# Fitting a nanobody to a DinB-like protein

The target is a DinB-like domain-containing protein from the Parcubacteria group, or possibly one domain of it. The site combines helices, a short stretch of strand and adjoining loops, with hydrophobic side chains lying beside acidic ones.

Target sequence: MGKEQETTKEREPMLEVLLKGWRETRQLTLDWIEALSVEQLNQELPRPGLNSYTKHIYEMGEVQRIYTAVLVGEKPDMEKVTSLTFESEKMVTKTKDELKQFLNECDRKFYEVVNKVKDWQEKVSVFGVDVSKFGVIELLIRHETLHHGQFIAFGYILGIQFPQSWIDAWALPTK

Starting nanobody: QVQLQESGGGLVQPGGSLRLSCAASGTNLGINVVGWYRQAPGKERELVASIWPRDWIYYAESVEGRFTISRDNVKNTLYLQMNSLKPEDTAMYYCRDMNASSWGQGTQVTVSS

In silico complex, binder last:
């Protein structure tokens, strides 16, 4: 009885912080899709594997599906993430609407699962690392932010005009 | 520079077993993302099993419980133990070091009665 009330208070503030961070992180991804042309999203980036913005964005959604599955003890499908991460020669071409719809579907399922989690302190394995279910959300944020760092670096190399929300969020010099 | 050589394929009856090996040089299978793919005639190549950092292992749903991926870091060799083989497992099997973007030449597995 007292044990449950003590954990309830701690869990709610931490979950609120993590979900706010996730909403802000994903909104930046959506802003990137909106601001760039379809040609810019699909153009080749100078790296192996994830060699277009579209492949990065699709991989972000597929990784979200993996973490969503982990939260409820379901087995994730690694085939698409493996292909996106390691297969430079395999092209993925998507429209902006397809990318946005895909990410929104991933996010809808994610929040559906989040609402079902009862014990956020429960430990789960993510790629062989034991983390709490809170930690799964932190990993999701960290993973997508890693891609955002690459977007900025490639954006400078390619001369992309950054979305205003990105300039504001990170104080990006534009010239 | 990276060389991967598969062996252990062959003809086997349904319900039988085979063990595939992939000997590597010029790379370290112990630290890379490594795995087995297969390609049946007229089909796209598909991921069968892979080992990720910290020895996290993935299996495709179609083979889970029947196939076991492992590696021997001393011999720099990747293995696929295939049990309870089915006709739909018939394919050319390829070893891959994913970090090095390297494929083996493949070994044929044929399961027929």
């Amino acid at each position: 009885m007292g044990k449950e009330q003590e954990t309830t208070k701690e869990r709610e503030p931490m979950l609120e912080v993590l979900l706010k961070g996730w909403r802000e992180t994903r909104q930046l991804t959506l802003d990137w899709i909106e601001a760039l042309s379809v040609e810019q999203l699909n153009q080749e980036l100078p790296r192996p594997g994830l060699n277009s913005y579209t492949k990065h964005i699709y991989e972000m959604g597929e990784v979200q599906r993996i973490y969503t599955a982990v939260l409820v003890g379901e087995k994730p499908d690694m085939e698409k993430v493996t292909s996106l991460t390691f297969e430079s020669e395999k092209m993925v071409t998507k429209t902006k609407d397809e990318l946005k719809q895909f990410l929104n579907e991933c996010d809808r399922k994610f929040y559906e699962v989040v609402n079902k989690v009862k014990d956020w302190q429960e430990k789960v394995s993510v790629f062989g690392v034991d983390v709490s279910k809170f930690g799964v959300i932190e990993l999701l944020i960290r993973h997508e932010t890693l891609h955002h760092g690459q977007f900025i670096a490639f954006g400078y190399i390619l001369g992309i005009q950054f979305p205003q929300s990105w300039i504001d969020a990170w104080a990006l010099p534009t010239k | 520079q990276v060389q991967l050589q598969e062996s252990g394929g062959g003809l086997v009856q349904p319900g039988g077993s085979l063990r595939l090996s992939c000997a590597a040089s010029g790379t370290n299978l112990g630290i890379n993302v490594v795995g087995w793919y297969r390609q049946a005639p007229g089909k796209e190549r598909e991921l069968v099993a892979s080992i990720w950092p910290r020895d996290w292992i993935y299996y495709a749903e179609s083979v889970e419980g029947r196939f076991t991926i492992s590696r021997d870091n001393v011999k720099n060799t990747l293995y696929l133990q295939m049990n309870s083989l089915k006709p739909e497992d018939t394919a050319m099997y390829y070893c891959r070091d994913m970090n090095a973007s390297s494929w083996g030449q493949g070994t044929q597995v044929t399961v027929s009665s």

All structures and outcomes here come from computation, not experiment. Numbering runs sequentially along each chain and follows no antibody scheme. Substitutions are always in the nanobody, and each trial is compared with its parent, the best design up to that point.

## CDR1 and the edge of CDR3

Trial 1 is L29->F/N99->T/S101->G. L29 in CDR1 has no lasting contact, while N99 and S101 in CDR3 graze target F86. The variant is about level with the parent by the score and is not kept. T99 still grazes F86, F29 and G101 have no steady partner, and nanobody R54 loses its contact with target V129. These peripheral positions seem tolerant.

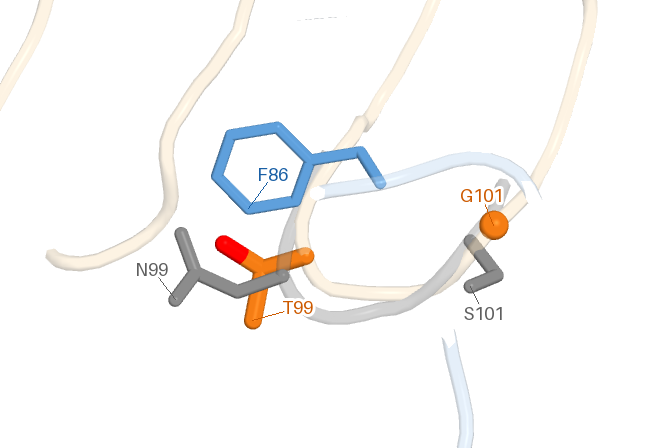
N99->T/S101->G beside target F86, with old side chains gray, new ones orange and target residues blue. In every panel, a dashed line is a polar contact in that particular model; the text counts only contacts that most of the models share.

## CDR2 and the target loop around F127

Trial 2 is N28->T/R54->H/W56->Y. N28 has no steady partner, but in CDR2, R54 lies against target V129 and W56 against target M78, F127 and G128. The result is far inferior by the score, and the nanobody cannot be placed reliably. One possibility is that tyrosine covers this hydrophobic patch less well than tryptophan.

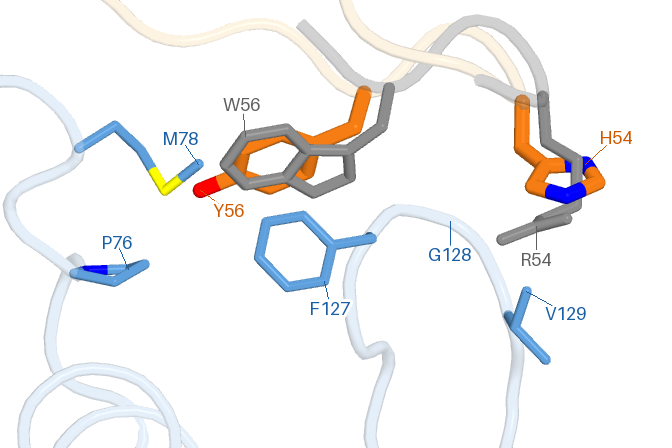
R54->H/W56->Y with target P76, M78, F127, G128 and V129.

Trial 3, N28->T/R54->N/W56->Y, alters the same contacts with asparagine at 54. It too is far inferior, with no dependable pose. Suspicion falls on the shared W56->Y, although both trials also remove N28 and R54.

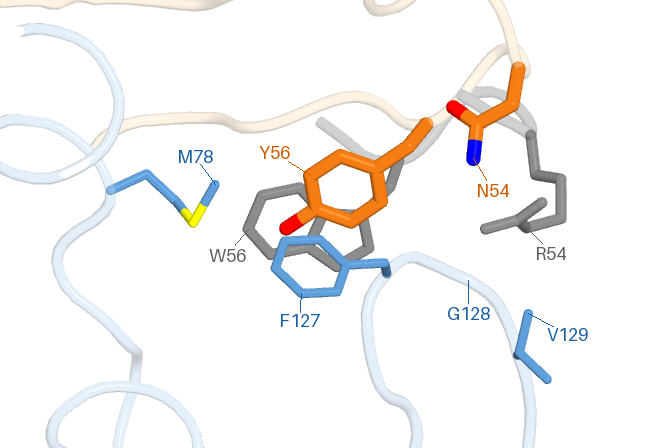
R54->N/W56->Y with target M78, F127, G128 and V129.

Trial 4, R54->S/M98->W, replaces the arginine on target V129 and the CDR3 methionine resting on target T82 and F86. By the score it is far inferior, and its placement is uncertain. A rigid indole may not fit where flexible methionine does, but the serine could share the blame.

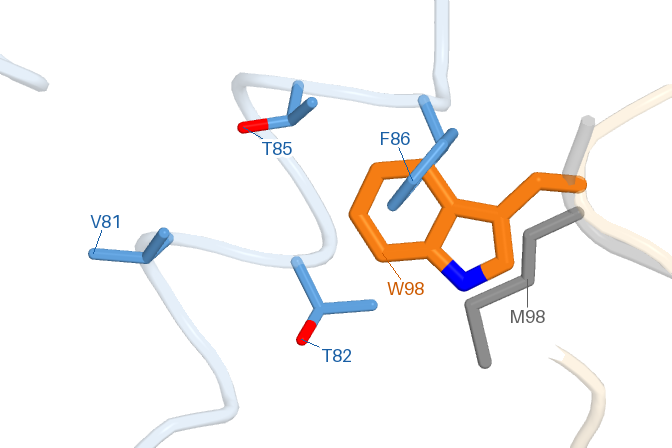
M98->W, overlaid on the parent's pose, with target V81, T82, T85 and F86.

## The CDR2 strand and target M78 to T82

Trial 5 is Y58->G/Y59->F. In the parent, Y58 leans on target M78, and the backbone of Y59 hydrogen-bonds to target K75. This pair is superior by the score and becomes the parent.

The pose shifts, leaving G58 brushing target D77, M78 and E79, and F59 brushing D77 and E79. Nanobody Y37 now contacts and hydrogen-bonds to target E87, nanobody S50 hydrogen-bonds to target T82, and nanobody I57 pairs its backbone with that of target M78. The nanobody's W56 leaves target G128 and settles among I66, V70, P76, M78, V126 and F127. Its R54 moves from target V129 to G128, and its L47 from target E79 to T82. Removing the ring at 58 probably lets the strand approach more closely, though the two substitutions are not tested apart.

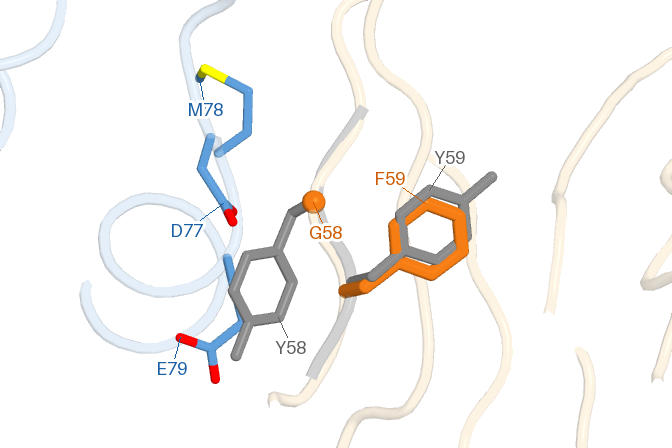
Y58->G/Y59->F with target D77, M78 and E79, the earlier nanobody overlaid on the variant's pose.

Trial 6 is R54->Y/G58->L/M98->V. R54 hydrogen-bonds to the backbone of target G128, G58 skims target D77 to E79, and M98 covers target T82 and F86. The variant proves far inferior to the new parent. With no trustworthy pose the cause is open, but leucine may obstruct the approach that glycine allows.

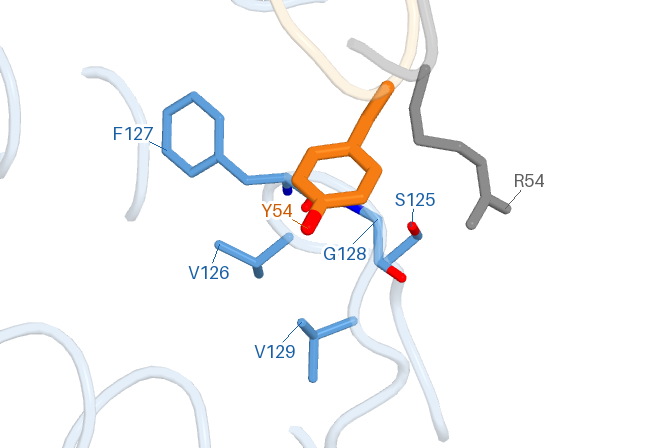
R54->Y, overlaid on the parent's pose, with target S125 to V129.

Trial 7, S50->P/G58->N/R96->Q, changes that glycine and two hydrogen-bonding residues: S50, bonded to target T82, and R96, bonded to the backbone of target F86. The score puts it far below the parent, and no clear pose emerges. Proline lacks serine's hydroxyl and can distort a strand, making it one plausible culprit.

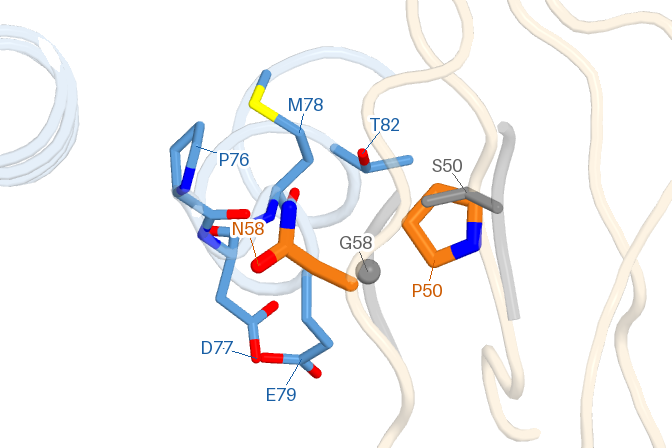
S50->P/G58->N, overlaid on the parent's pose, with target P76 to E79 and T82.

Trial 8 is I57->V/G58->N, changing the residue that is backbone-bonded to target M78 and the glycine next to it. It is inferior by the score. N58 rests against M78, the pose shifts, and the backbone bond at 57 disappears. Nanobody Y37 loses target E87, which forms a salt bridge with nanobody R96 instead, and nanobody L47 returns from target T82 to E79. The resemblance to the starting arrangement suggests that a side chain at 58 holds the strand away.

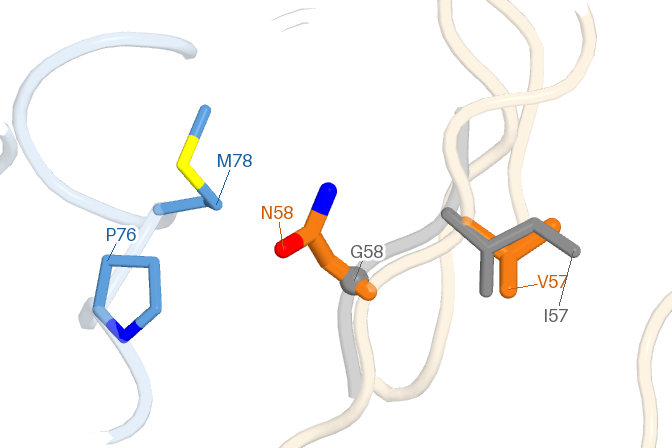
I57->V/G58->N with target P76 and M78, the parent overlaid on the variant's pose.

Trial 9 is W56->Y/G58->Y/M98->L. W56 occupies the hydrophobic patch around target V70 and F127, G58 skims target M78, and M98 touches target T82 and F86. This combination is far inferior. In a shifted pose, Y56 keeps only M78 and F127, L98 keeps only F86, and Y58 presses on target K75, D77 and M78. Nanobody F59 bonds to K75 through its backbone, while nanobody S50 loses T82. The smaller ring at 56 and the restored bulk at 58 may both contribute.

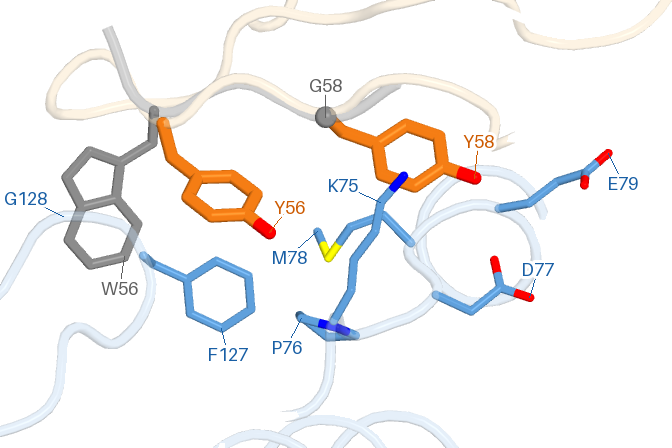
W56->Y/G58->Y with target K75 to E79, F127 and G128, the parent overlaid on the variant's pose.

Trial 10, S50->N/I57->M/R96->M, replaces residues hydrogen-bonded to target T82, M78 and F86, respectively. It is far inferior by the score and has no convincing pose. Methionine cannot supply arginine's side-chain hydrogen bond, and asparagine may be too large beside T82.

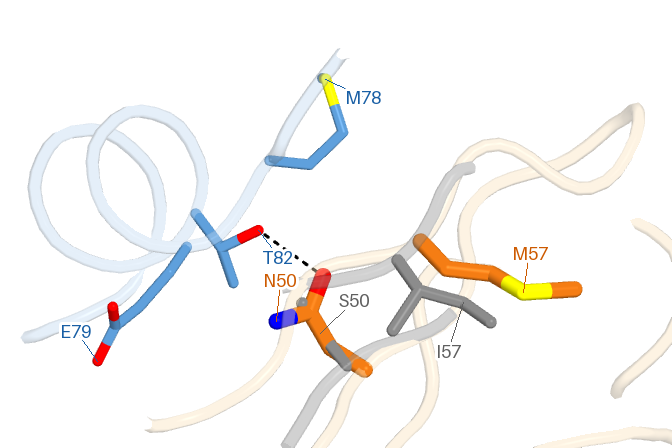
S50->N/I57->M with target M78, E79 and T82.

## Across the site, from F127 to F86

Trial 11 is R54->H/I57->K/M98->L. R54 bonds to the backbone of target G128, I57 to that of target M78, and M98 sits on target T82 and F86. The variant is superior by the score, and all three substitutions carry forward.

H54 hydrogen-bonds to the backbone of target F127 and lies against both F127 and G128. K57 preserves the main-chain bond, and L98 touches only F86. Nanobody R96 loses its bond to F86 but has a salt bridge with target E87. The compact histidine ring may suit the target loop, although no substitution is isolated. Histidine also appears in trial 2, so any benefit presumably depends on context, such as W56 or the shifted pose.

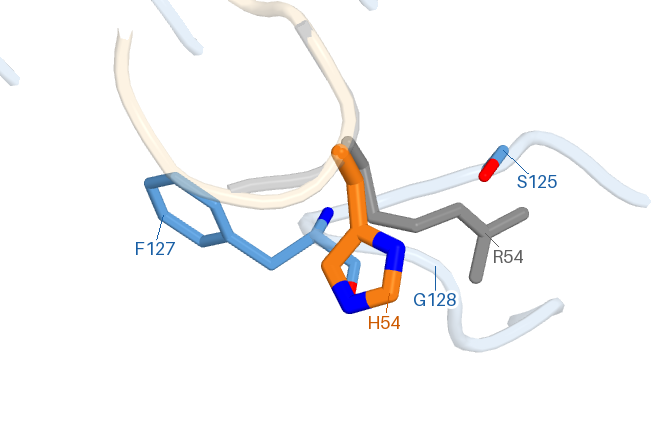
R54->H with target S125, F127 and G128.

Trial 12 is S50->N/G58->L/N99->S. S50 bonds to target T82, G58 skims target D77 to E79, and N99 grazes target F86. Against the new parent it is far inferior, with no reliable placement. As in trials 6 and 10, enlarging small residues on this face may crowd the target.

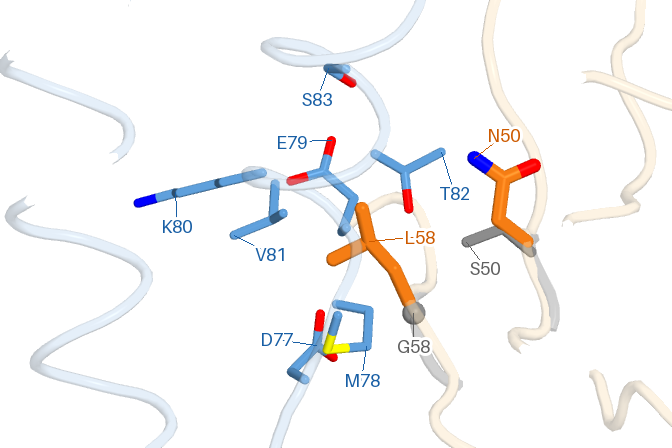
S50->N/G58->L, overlaid on the parent's pose, with target D77 to S83.

Trial 13 is H54->E/F59->L/L98->N. H54 engages target F127 and G128, F59 brushes target D77 and E79, and L98 rests on target F86. The score marks it as far inferior, and its pose is unresolved. Charged or polar groups are probably poor partners for the two target phenylalanines.

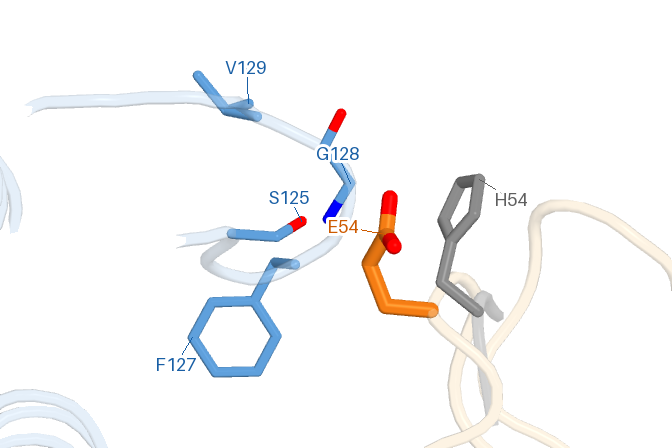
H54->E with target S125, F127, G128 and V129.

## CDR3 and its neighbours

Trial 14, L29->F/R96->K, changes a leucine with no steady contact and the arginine paired with target E87. The outcome is inferior by the score. Neither new residue holds a contact, so the salt bridge is gone. Since L29->F appears harmless in trial 1, lysine is the likelier cause: it keeps the charge but lacks arginine's reach and broad hydrogen-bonding head.

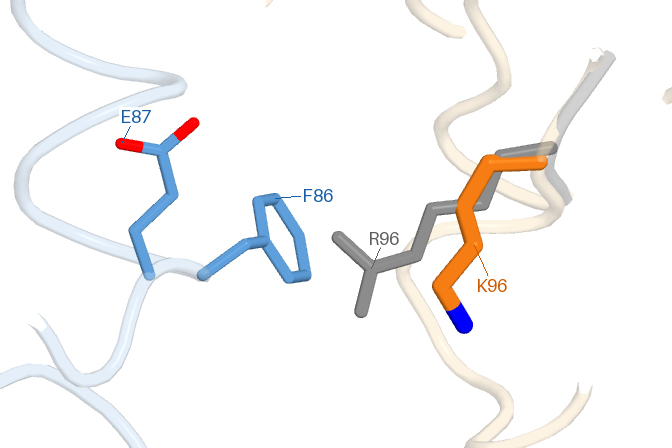
R96->K with target F86 and E87.

Trial 15 is G58->D/F59->V/L98->I. The first two positions lightly touch the target around D77 and E79, and L98 meets target F86. This variant is far inferior and cannot be positioned with confidence. Aspartate adds bulk and negative charge near two acids, a likely penalty, though the two branched replacements may also matter.

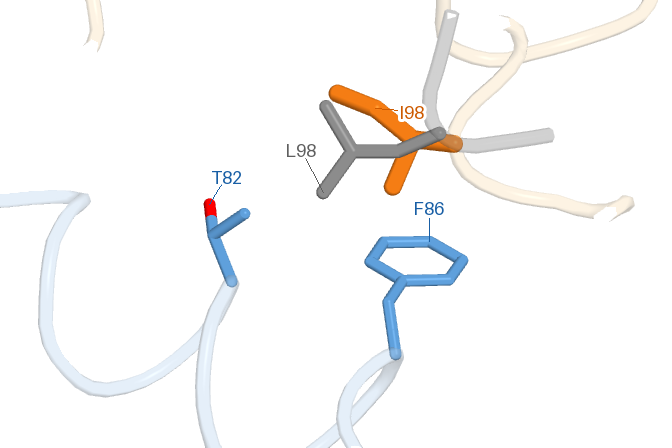
L98->I with target T82 and F86.

Trial 16 is K57->I/N99->T/S101->G. K57 shares a backbone bond with target M78, N99 grazes target F86, and S101 has no steady partner. By the score the variant is essentially equivalent, so the parent stays. The contacts are unchanged, which suggests that position 57 works mainly through its backbone.

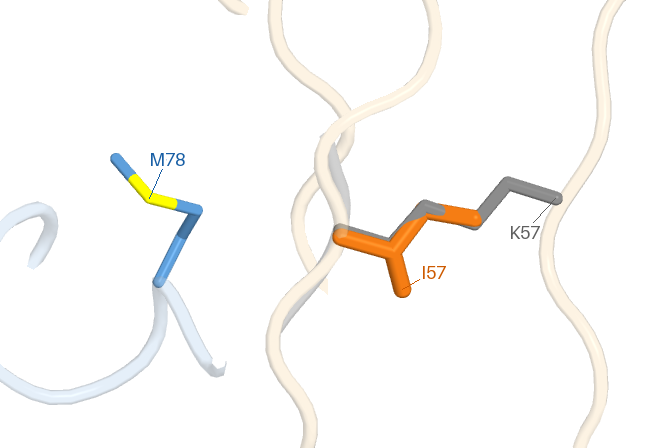
K57->I with target M78.

## The whole interface

The best design comes from trial 11 and carries R54->H/I57->K/Y58->G/Y59->F/M98->L. It is far superior to the start by the score, and its interface is predicted with moderate confidence.

Final nanobody: QVQLQESGGGLVQPGGSLRLSCAASGTNLGINVVGWYRQAPGKERELVASIWPHDWKGFAESVEGRFTISRDNVKNTLYLQMNSLKPEDTAMYYCRDLNASSWGQGTQVTVSS

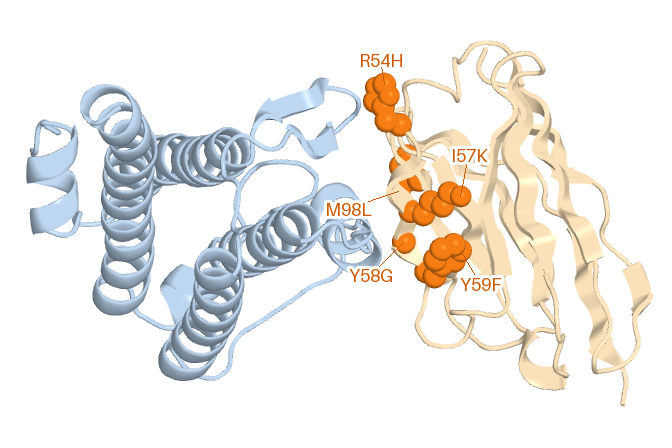
The final complex, with the target pale blue, the nanobody pale orange and side chains that differ from the start as orange spheres.

The predictions favor an aromatic core in CDR2. Nanobody W56 covers the hydrophobic patch around target I66, V70 and F127. Nanobody W52, never varied, spans target M78, V81, T82, F86 and F127 and hydrogen-bonds to T82. On the target's F86, the nanobody adds the aliphatic V33 and a medium-sized hydrophobic residue at 98, leucine or methionine.

Small residues at nanobody positions 58 and 50 appear to allow a close fit, with glycine beside the backbone bond from 57 to target M78, and serine bonded to target T82. Isoleucine and lysine both serve at 57. At the edges, nanobody H54 bonds to the backbone of target F127, while nanobody Y37 and R96 engage target E87. Nanobody E64 remains near target D77, a possible repulsion that no trial addresses.

The predictions disfavor designs with a side chain at 58, tyrosine at 56, asparagine or proline at 50, or a replacement for R96. Because substitutions always come in groups here, each of these cautions is an inference.